# Nanobody substitutions at the interface with a recombinase-domain protein

The target was a resolvase/invertase-type recombinase catalytic domain-containing protein from Euryarchaeota.

Target sequence: MQPKNEELLKFEGIISELKRRDIVVLTHRPTRWGYVVDAVIPSEKVVILKMPDFFKFGVAMRMLQDLTTKLNGDGYQVLMMPRRKMNAEQISAFCDEISVKSPVLAA

Starting nanobody (VHH), numbered sequentially along the chain: EVQLVESGGGVVQPGGSLRLSCAASGFSVSRNRMYWYRQAAGIERELIASISRVGRTDYVKSVKGRFTISRDNSENTMYLQMNSLRAEDTGLYYCATRENDLLGGDFIDHWGQGTLVTVSS

All structures and statements about binding here come from computation, not from experiment.

## CDR3 along the target's M80–R84 segment

Step 1 introduced G104T into CDR3 of the starting design, where the glycine formed a main-chain hydrogen bond with the backbone of target R83. The substitution was predicted to boost binding, and the variant became the reference, the best design so far and the basis for subsequent substitutions. Threonine kept the same bond and added no clear contact, so the contacts did not explain the gain.

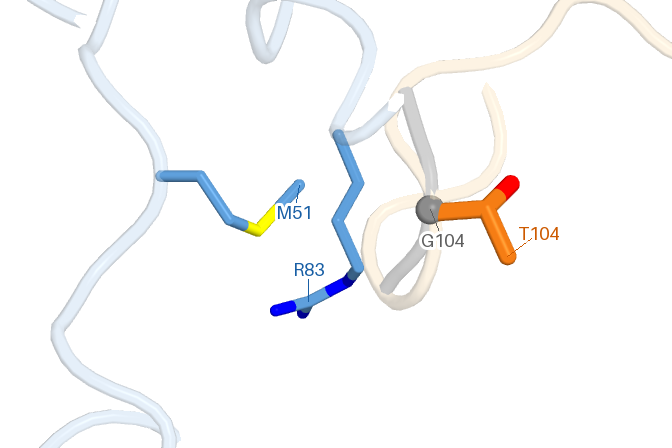
G104T beside target M51 and R83, with the old side chain in gray, the new one in orange and target residues in blue. Here and below, any dashes link polar atoms that lie close in one sampled model; the text counts only contacts that most of the models share.

Step 2 tested L102W at a CDR3 leucine that rested against target M80. Computed binding stayed about level, and leucine was retained. Tryptophan still touched M80 and also reached target Q65 and T68 on a helix. The wider contact may have been offset by the cost of accommodating a bulky ring.

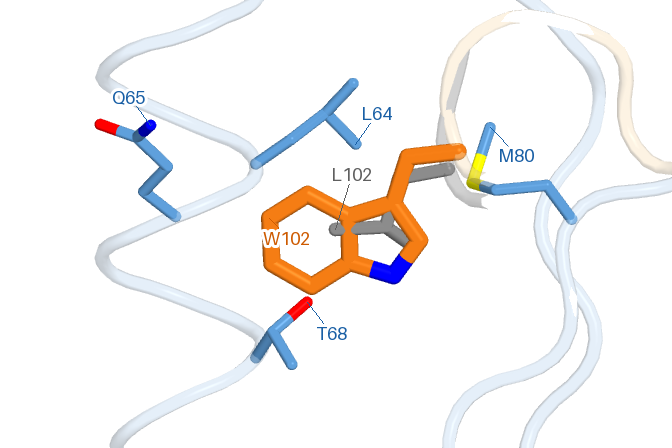
L102W with target L64, Q65, T68 and M80.

In step 3, G105V replaced a CDR3 glycine that only grazed target M51, M80, M81 and P82. Computed binding went down sharply, and the substitution was dropped. The variant could not be placed on the target with confidence, leaving no new contacts to interpret. The loop may have needed the small size of glycine, or backbone angles that other residues adopt poorly.

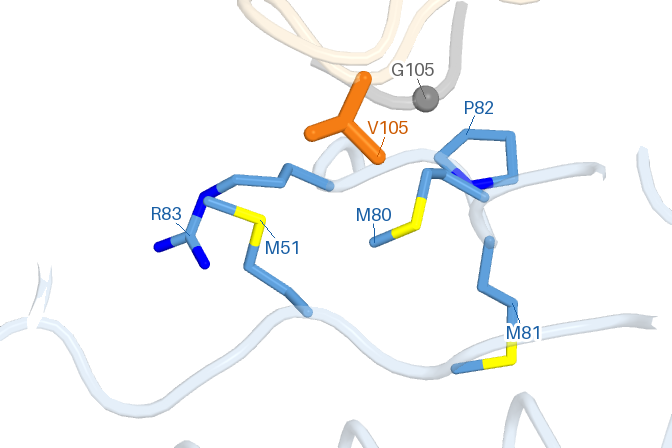
G105V with target M51 and the M80–R83 stretch.

Step 4 made N100L in CDR3. The asparagine lay against target L79 and M80 and hydrogen-bonded to the M80 backbone. The change was predicted to be strongly deleterious, so asparagine stayed. No reliable bound arrangement emerged for the variant. Leucine is similar in size but has no amide, which suggested that the side-chain bond to the target strand helped anchor CDR3.

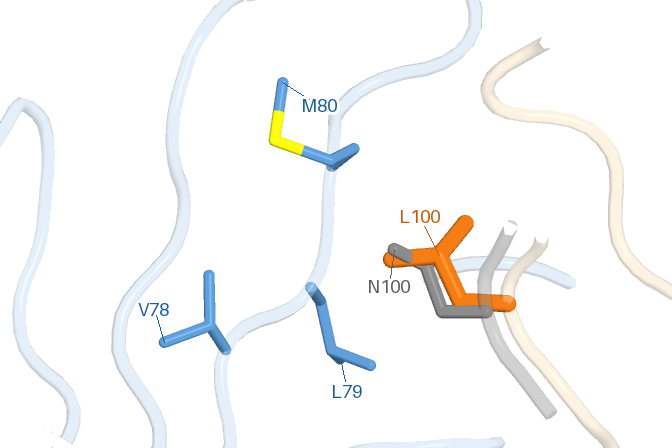
N100L beside target V78, L79 and M80.

Step 5, D106Q, removed the charge from a CDR3 aspartate that formed a salt bridge with target R84. It was predicted to be neutral and was not carried forward. Glutamine made only faint contact with R84. Elsewhere, binder R53 gained contact with target V46 and exchanged its hydrogen bond to the target backbone at G75 for one at E97. Either the salt bridge contributed little, as is common for solvent-exposed pairs, or these shifts compensated for its loss.

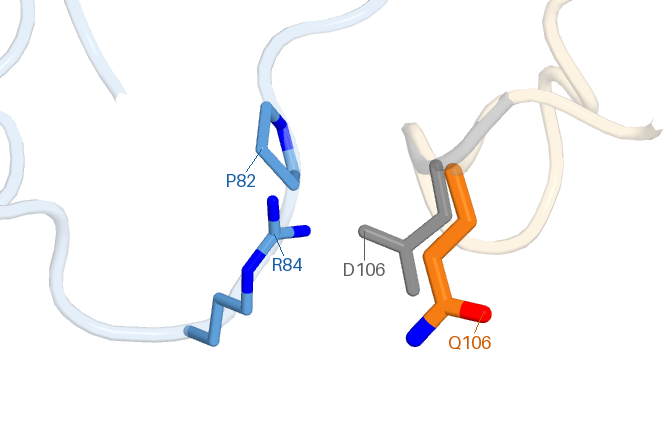
D106Q with target P82 and R84.

## Around target E97 and the Q77–R83 stretch

Step 6 placed Y35R in CDR1, where the reference's tyrosine donated a hydrogen bond to target E97. Computed binding went up, and R35 joined T104 in the reference. Arginine formed a salt bridge with E97, while binder R33 gained a hydrogen bond to the backbone of target I98 and binder D58 settled against target V100. A positive partner probably suited the glutamate better than a neutral hydroxyl, although the other new contacts may have shared in the effect.

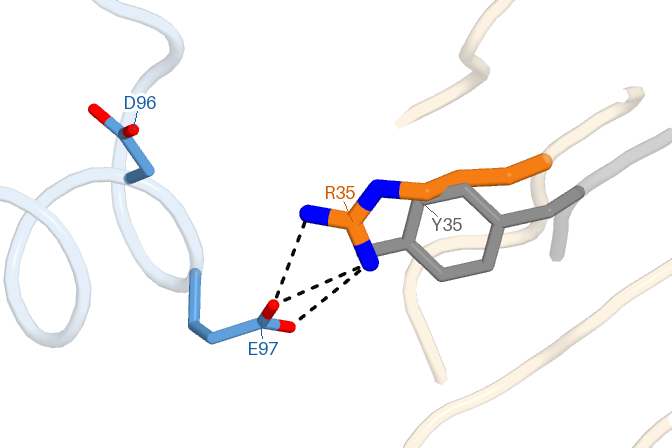
Y35R near target D96 and E97.

Step 7 returned to the CDR3 glycine that skimmed target M51 and M80–P82, this time with G105R. The substitution was predicted to diminish binding greatly and was discarded. Arginine pressed against target M51, M80 and R83 and hydrogen-bonded to the M81 backbone, but its charge lay close to that of R83, and binder T104 lost its main-chain bond to that residue. Repulsion may have contributed, yet uncharged valine had also fared badly, pointing to a loop geometry with little tolerance for added bulk.

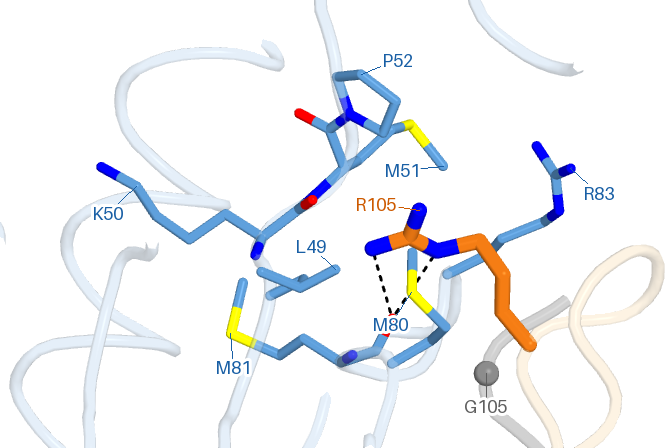
G105R among target residues including M51, M80, M81 and R83.

In step 8, R53V shortened a CDR2 arginine that lay on target Q77 and hydrogen-bonded to the target backbone at K45 and G75. The change was predicted to be beneficial, and V53 entered the reference. Valine kept the Q77 contact and gave up the hydrogen bonds, so the contacts alone did not account for the gain. Those bonds may not have repaid the cost of immobilizing a long, charged side chain and stripping water from it.

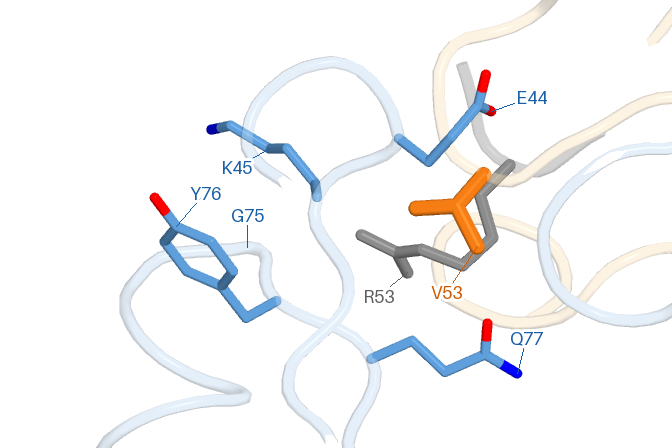
R53V with target E44, K45, G75, Y76 and Q77.

Step 9 examined F107H in CDR3, where the phenyl ring sat against target L79, F94 and E97. Computed binding fell, and phenylalanine was kept. Histidine lost the L79 contact and only brushed F94 and E97. Its smaller, more polar ring was probably a poorer match for this largely hydrophobic patch between a strand and a helix.

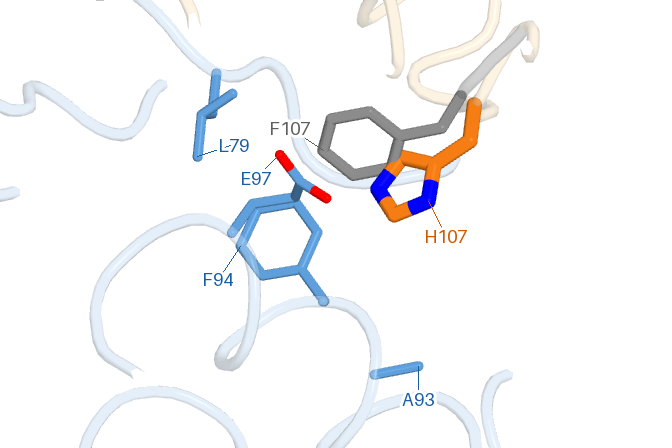
F107H with target L79, A93, F94 and E97.

Step 10 made L103I at a CDR3 leucine that contacted target F57 and M61 and bonded through its backbone to target R83. Predicted binding was essentially unchanged, and the reference stood. Isoleucine made only marginal contact with target M51, M61 and R83, and binder D58 eased away from target V100. The lack of a penalty suggested that the exact fit of this hydrophobic side chain mattered little.

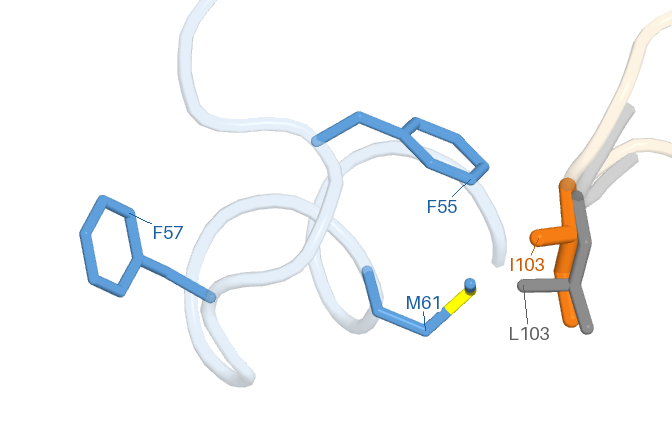
L103I near target F55, F57 and M61.

## The CDR1 and CDR2 side of the interface

Step 11 tested S50T in CDR2, at a serine in glancing contact with target V100. The substitution was predicted to be neutral and was not adopted. Threonine had no persistent contact with the target, consistent with a peripheral position where an extra methyl group had little to engage.

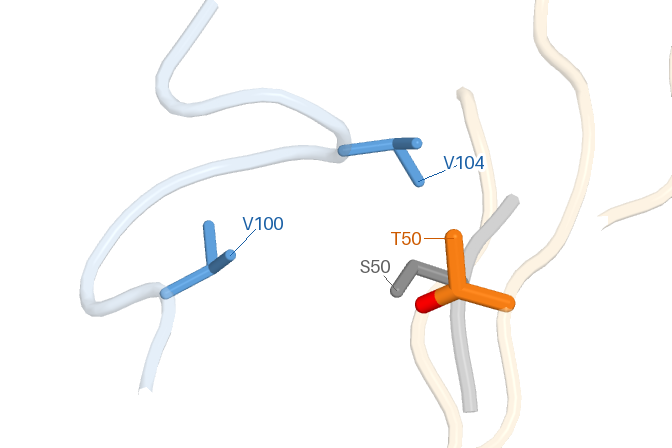
S50T with target V100 and V104.

In step 12, R31L replaced a CDR1 arginine that leaned on target N72. It was predicted to boost binding, and L31 was added to the reference alongside R35, V53 and T104. Leucine contacted both N72 and G75 of the target, and its backbone formed a hydrogen bond with target Q77. Binder L102 also came to rest on target T68. The shorter, uncharged side chain may have let CDR1 sit closer, bringing its main chain within bonding distance.

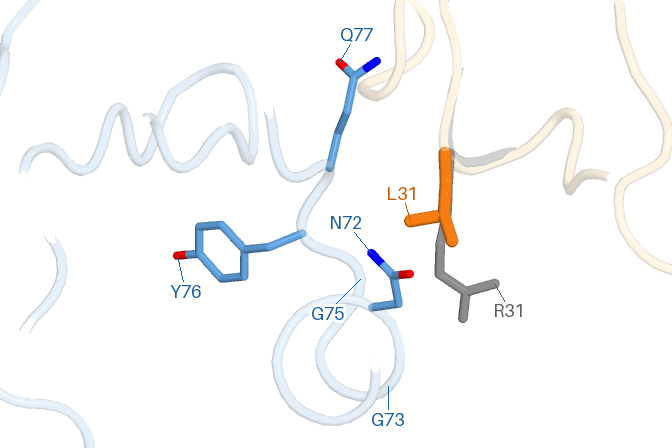
R31L with target N72, G73, G75, Y76 and Q77.

Step 13 introduced Y59H at a CDR2 tyrosine that scarcely reached target P103. Computed binding held about steady, so tyrosine remained. Histidine instead lay loosely near target L105 and A106. Neither ring engaged the target's C-terminal tail firmly, which probably explained the indifference.

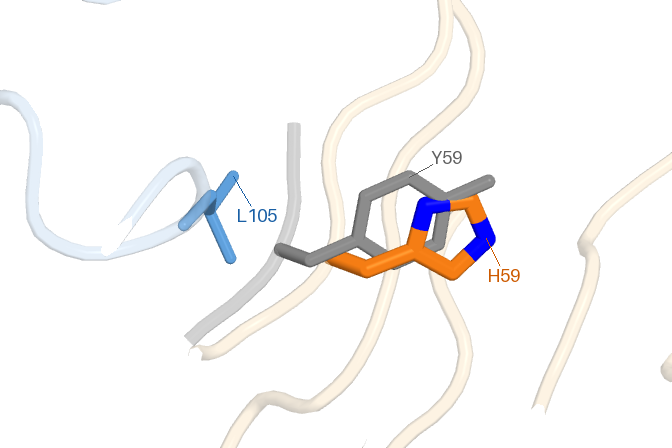
Y59H beside target L105.

Step 14, D58E, lengthened a CDR2 aspartate that lightly touched target V100 and P103. The change was predicted to be neutral and was set aside. Glutamate made fuller contact with both residues, while binder L102 lost its contact with target T68. These changes may have cancelled, or each may have been too small to matter.

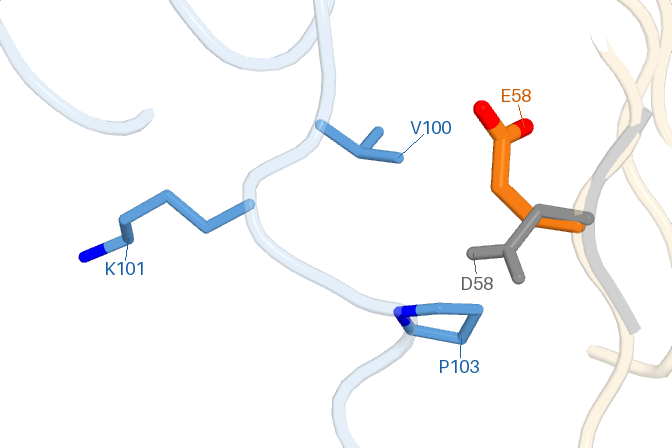
D58E with target V100, K101 and P103.

Step 15 made V54D in CDR2, where valine lay against target E44 and K45. The substitution was predicted to diminish binding, and valine was retained. Aspartate kept the K45 contact but brought a negative charge close to E44, and binder R33 lost a hydrogen bond to the backbone of target E97. Repulsion from the glutamate probably outweighed any attraction to the neighboring lysine.

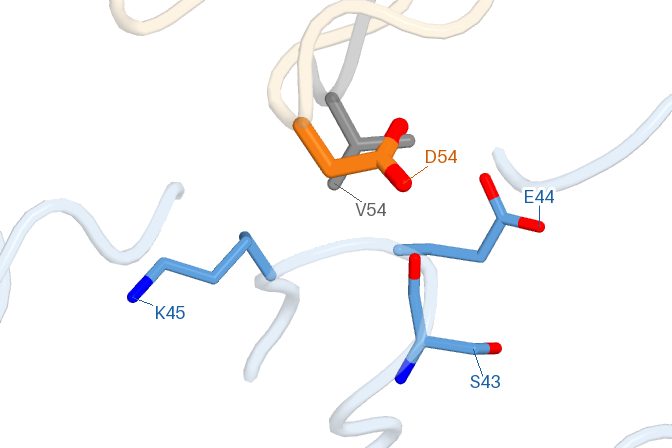
V54D beside target S43, E44 and K45.

## CDR3 against target M61 and the L79–R83 stretch

Step 16 tested L103F at the CDR3 leucine, which in this reference contacted target M61 and made a backbone hydrogen bond to target R83. Computed binding scarcely moved, and the reference was left as it was. Phenylalanine preserved these interactions and also reached target F57. With leucine, isoleucine and phenylalanine all faring alike, the position appeared to accept hydrophobic side chains of varied shape.

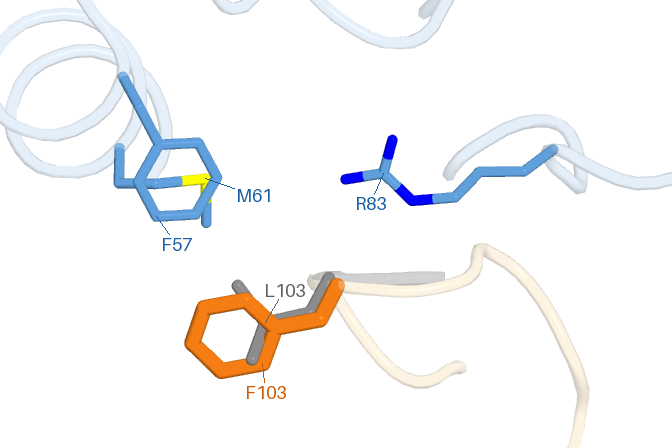
L103F with target F57, M61 and R83.

In step 17, N100I replaced the CDR3 asparagine that rested on target L79 and M80 and bonded to the M80 backbone. Computed binding dropped steeply, and the variant was rejected. Isoleucine contacted target L79 and F94, and binder F107 gained contact with target A93, but the M80 bond disappeared. Hydrogen bonds from binder L31, R33 and L103 to target Q77, E97 and R83, respectively, were also lost. Together with N100L, this suggested that the asparagine held the wider interface in register in a way that hydrophobic contact could not replace.

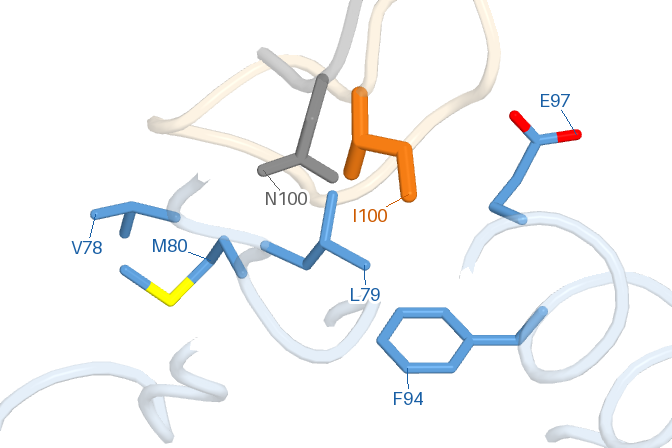
N100I with target V78, L79, M80, F94 and E97.

Step 18 introduced G105I at the CDR3 glycine lying just within reach of target M51 and M80–P82. The substitution was predicted to be strongly deleterious, so glycine stayed. Isoleucine lodged against target M51 and R83, and binder L102 gained contact with target M80. However, binder L103 lost its contact with target M61, and both L103 and T104 lost their backbone bonds to target R83. As with valine and arginine, added bulk probably kept the loop from lying in its preferred conformation.

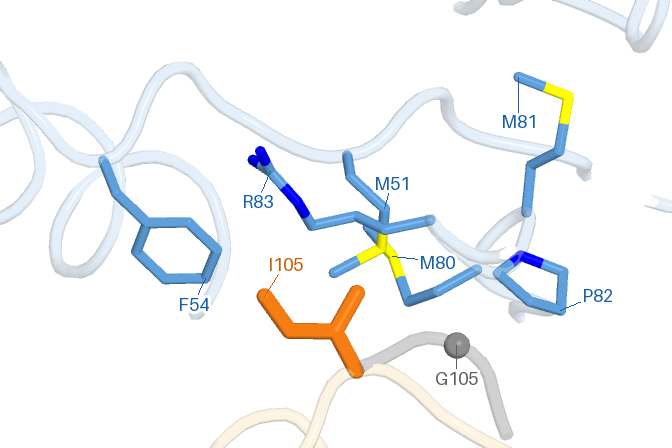
G105I with target M51, F54 and the M80–R83 stretch.

Step 19 made D101E at a CDR3 aspartate in slight contact with target M80. It was predicted to be neutral and was not kept. Glutamate touched M80 just as lightly, while binder L102 traded its contact with target T68 for one with M80. Neither acidic side chain appeared to contribute much directly.

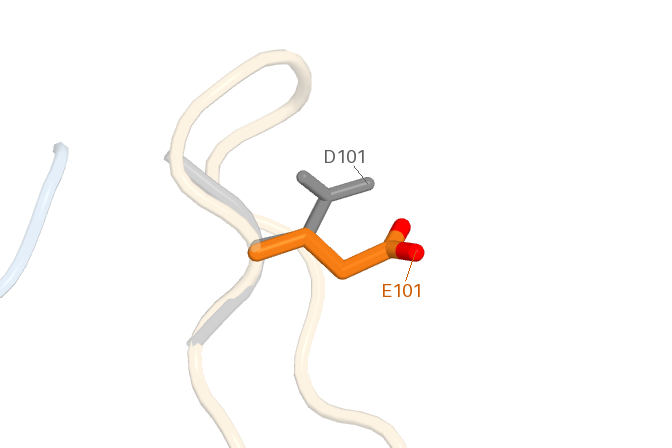
D101E, with no target residue close enough to be drawn.

## The complete interface

The best design overall was the reference established at step 12, carrying R31L, Y35R, R53V and G104T. Its computed binding was far better than that of the starting design, and its interface was modelled with confidence.

Best design: EVQLVESGGGVVQPGGSLRLSCAASGFSVSLNRMRWYRQAAGIERELIASISVVGRTDYVKSVKGRFTISRDNSENTMYLQMNSLRAEDTGLYYCATRENDLLTGDFIDHWGQGTLVTVSS

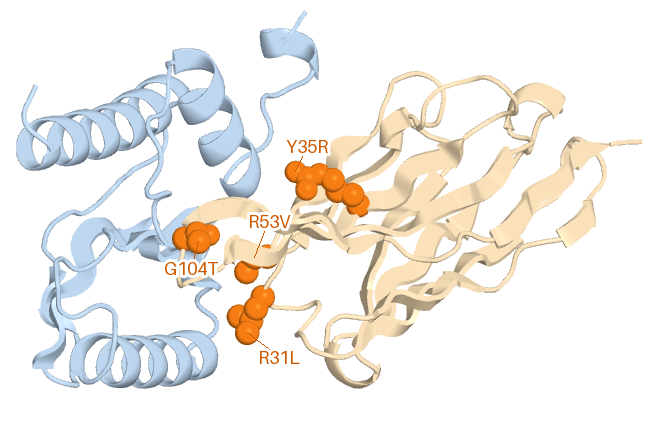
The whole final complex, with the target in pale blue, the binder in pale orange and side chains that differ from the start as orange spheres.

The predictions favored a CDR3 that followed the target's L79–R83 stretch closely. This called for asparagine at binder position 100 to bond with the target M80 backbone, and glycine at 105, apparently so that the main chain at 103 and 104 could bond with target R83. Threonine was preferred to glycine at 104, for unclear reasons, and phenylalanine to histidine at 107, against target L79 and F94.

Around target E97, the predictions favored positive charge: binder R35 and R98 formed salt bridges with it, and binder R33 bonded to the backbone there. Binder R56 paired with target E44, although R33, R56 and R98 were never varied. Aliphatic side chains were preferred to the charged ones tested at binder positions 31, 53 and 54, which faced target N72 and G75, Q77, and E44 and K45, respectively. The substitutions tried at binder positions 50, 58, 59, 101, 102, 103 and 106 made little predicted difference, even when they added contacts.

The changes to avoid, by these predictions, were above all a bulky side chain at binder position 105 or a hydrophobic replacement for N100, followed by a smaller, polar ring at 107 or a negative charge at 54, beside target E44.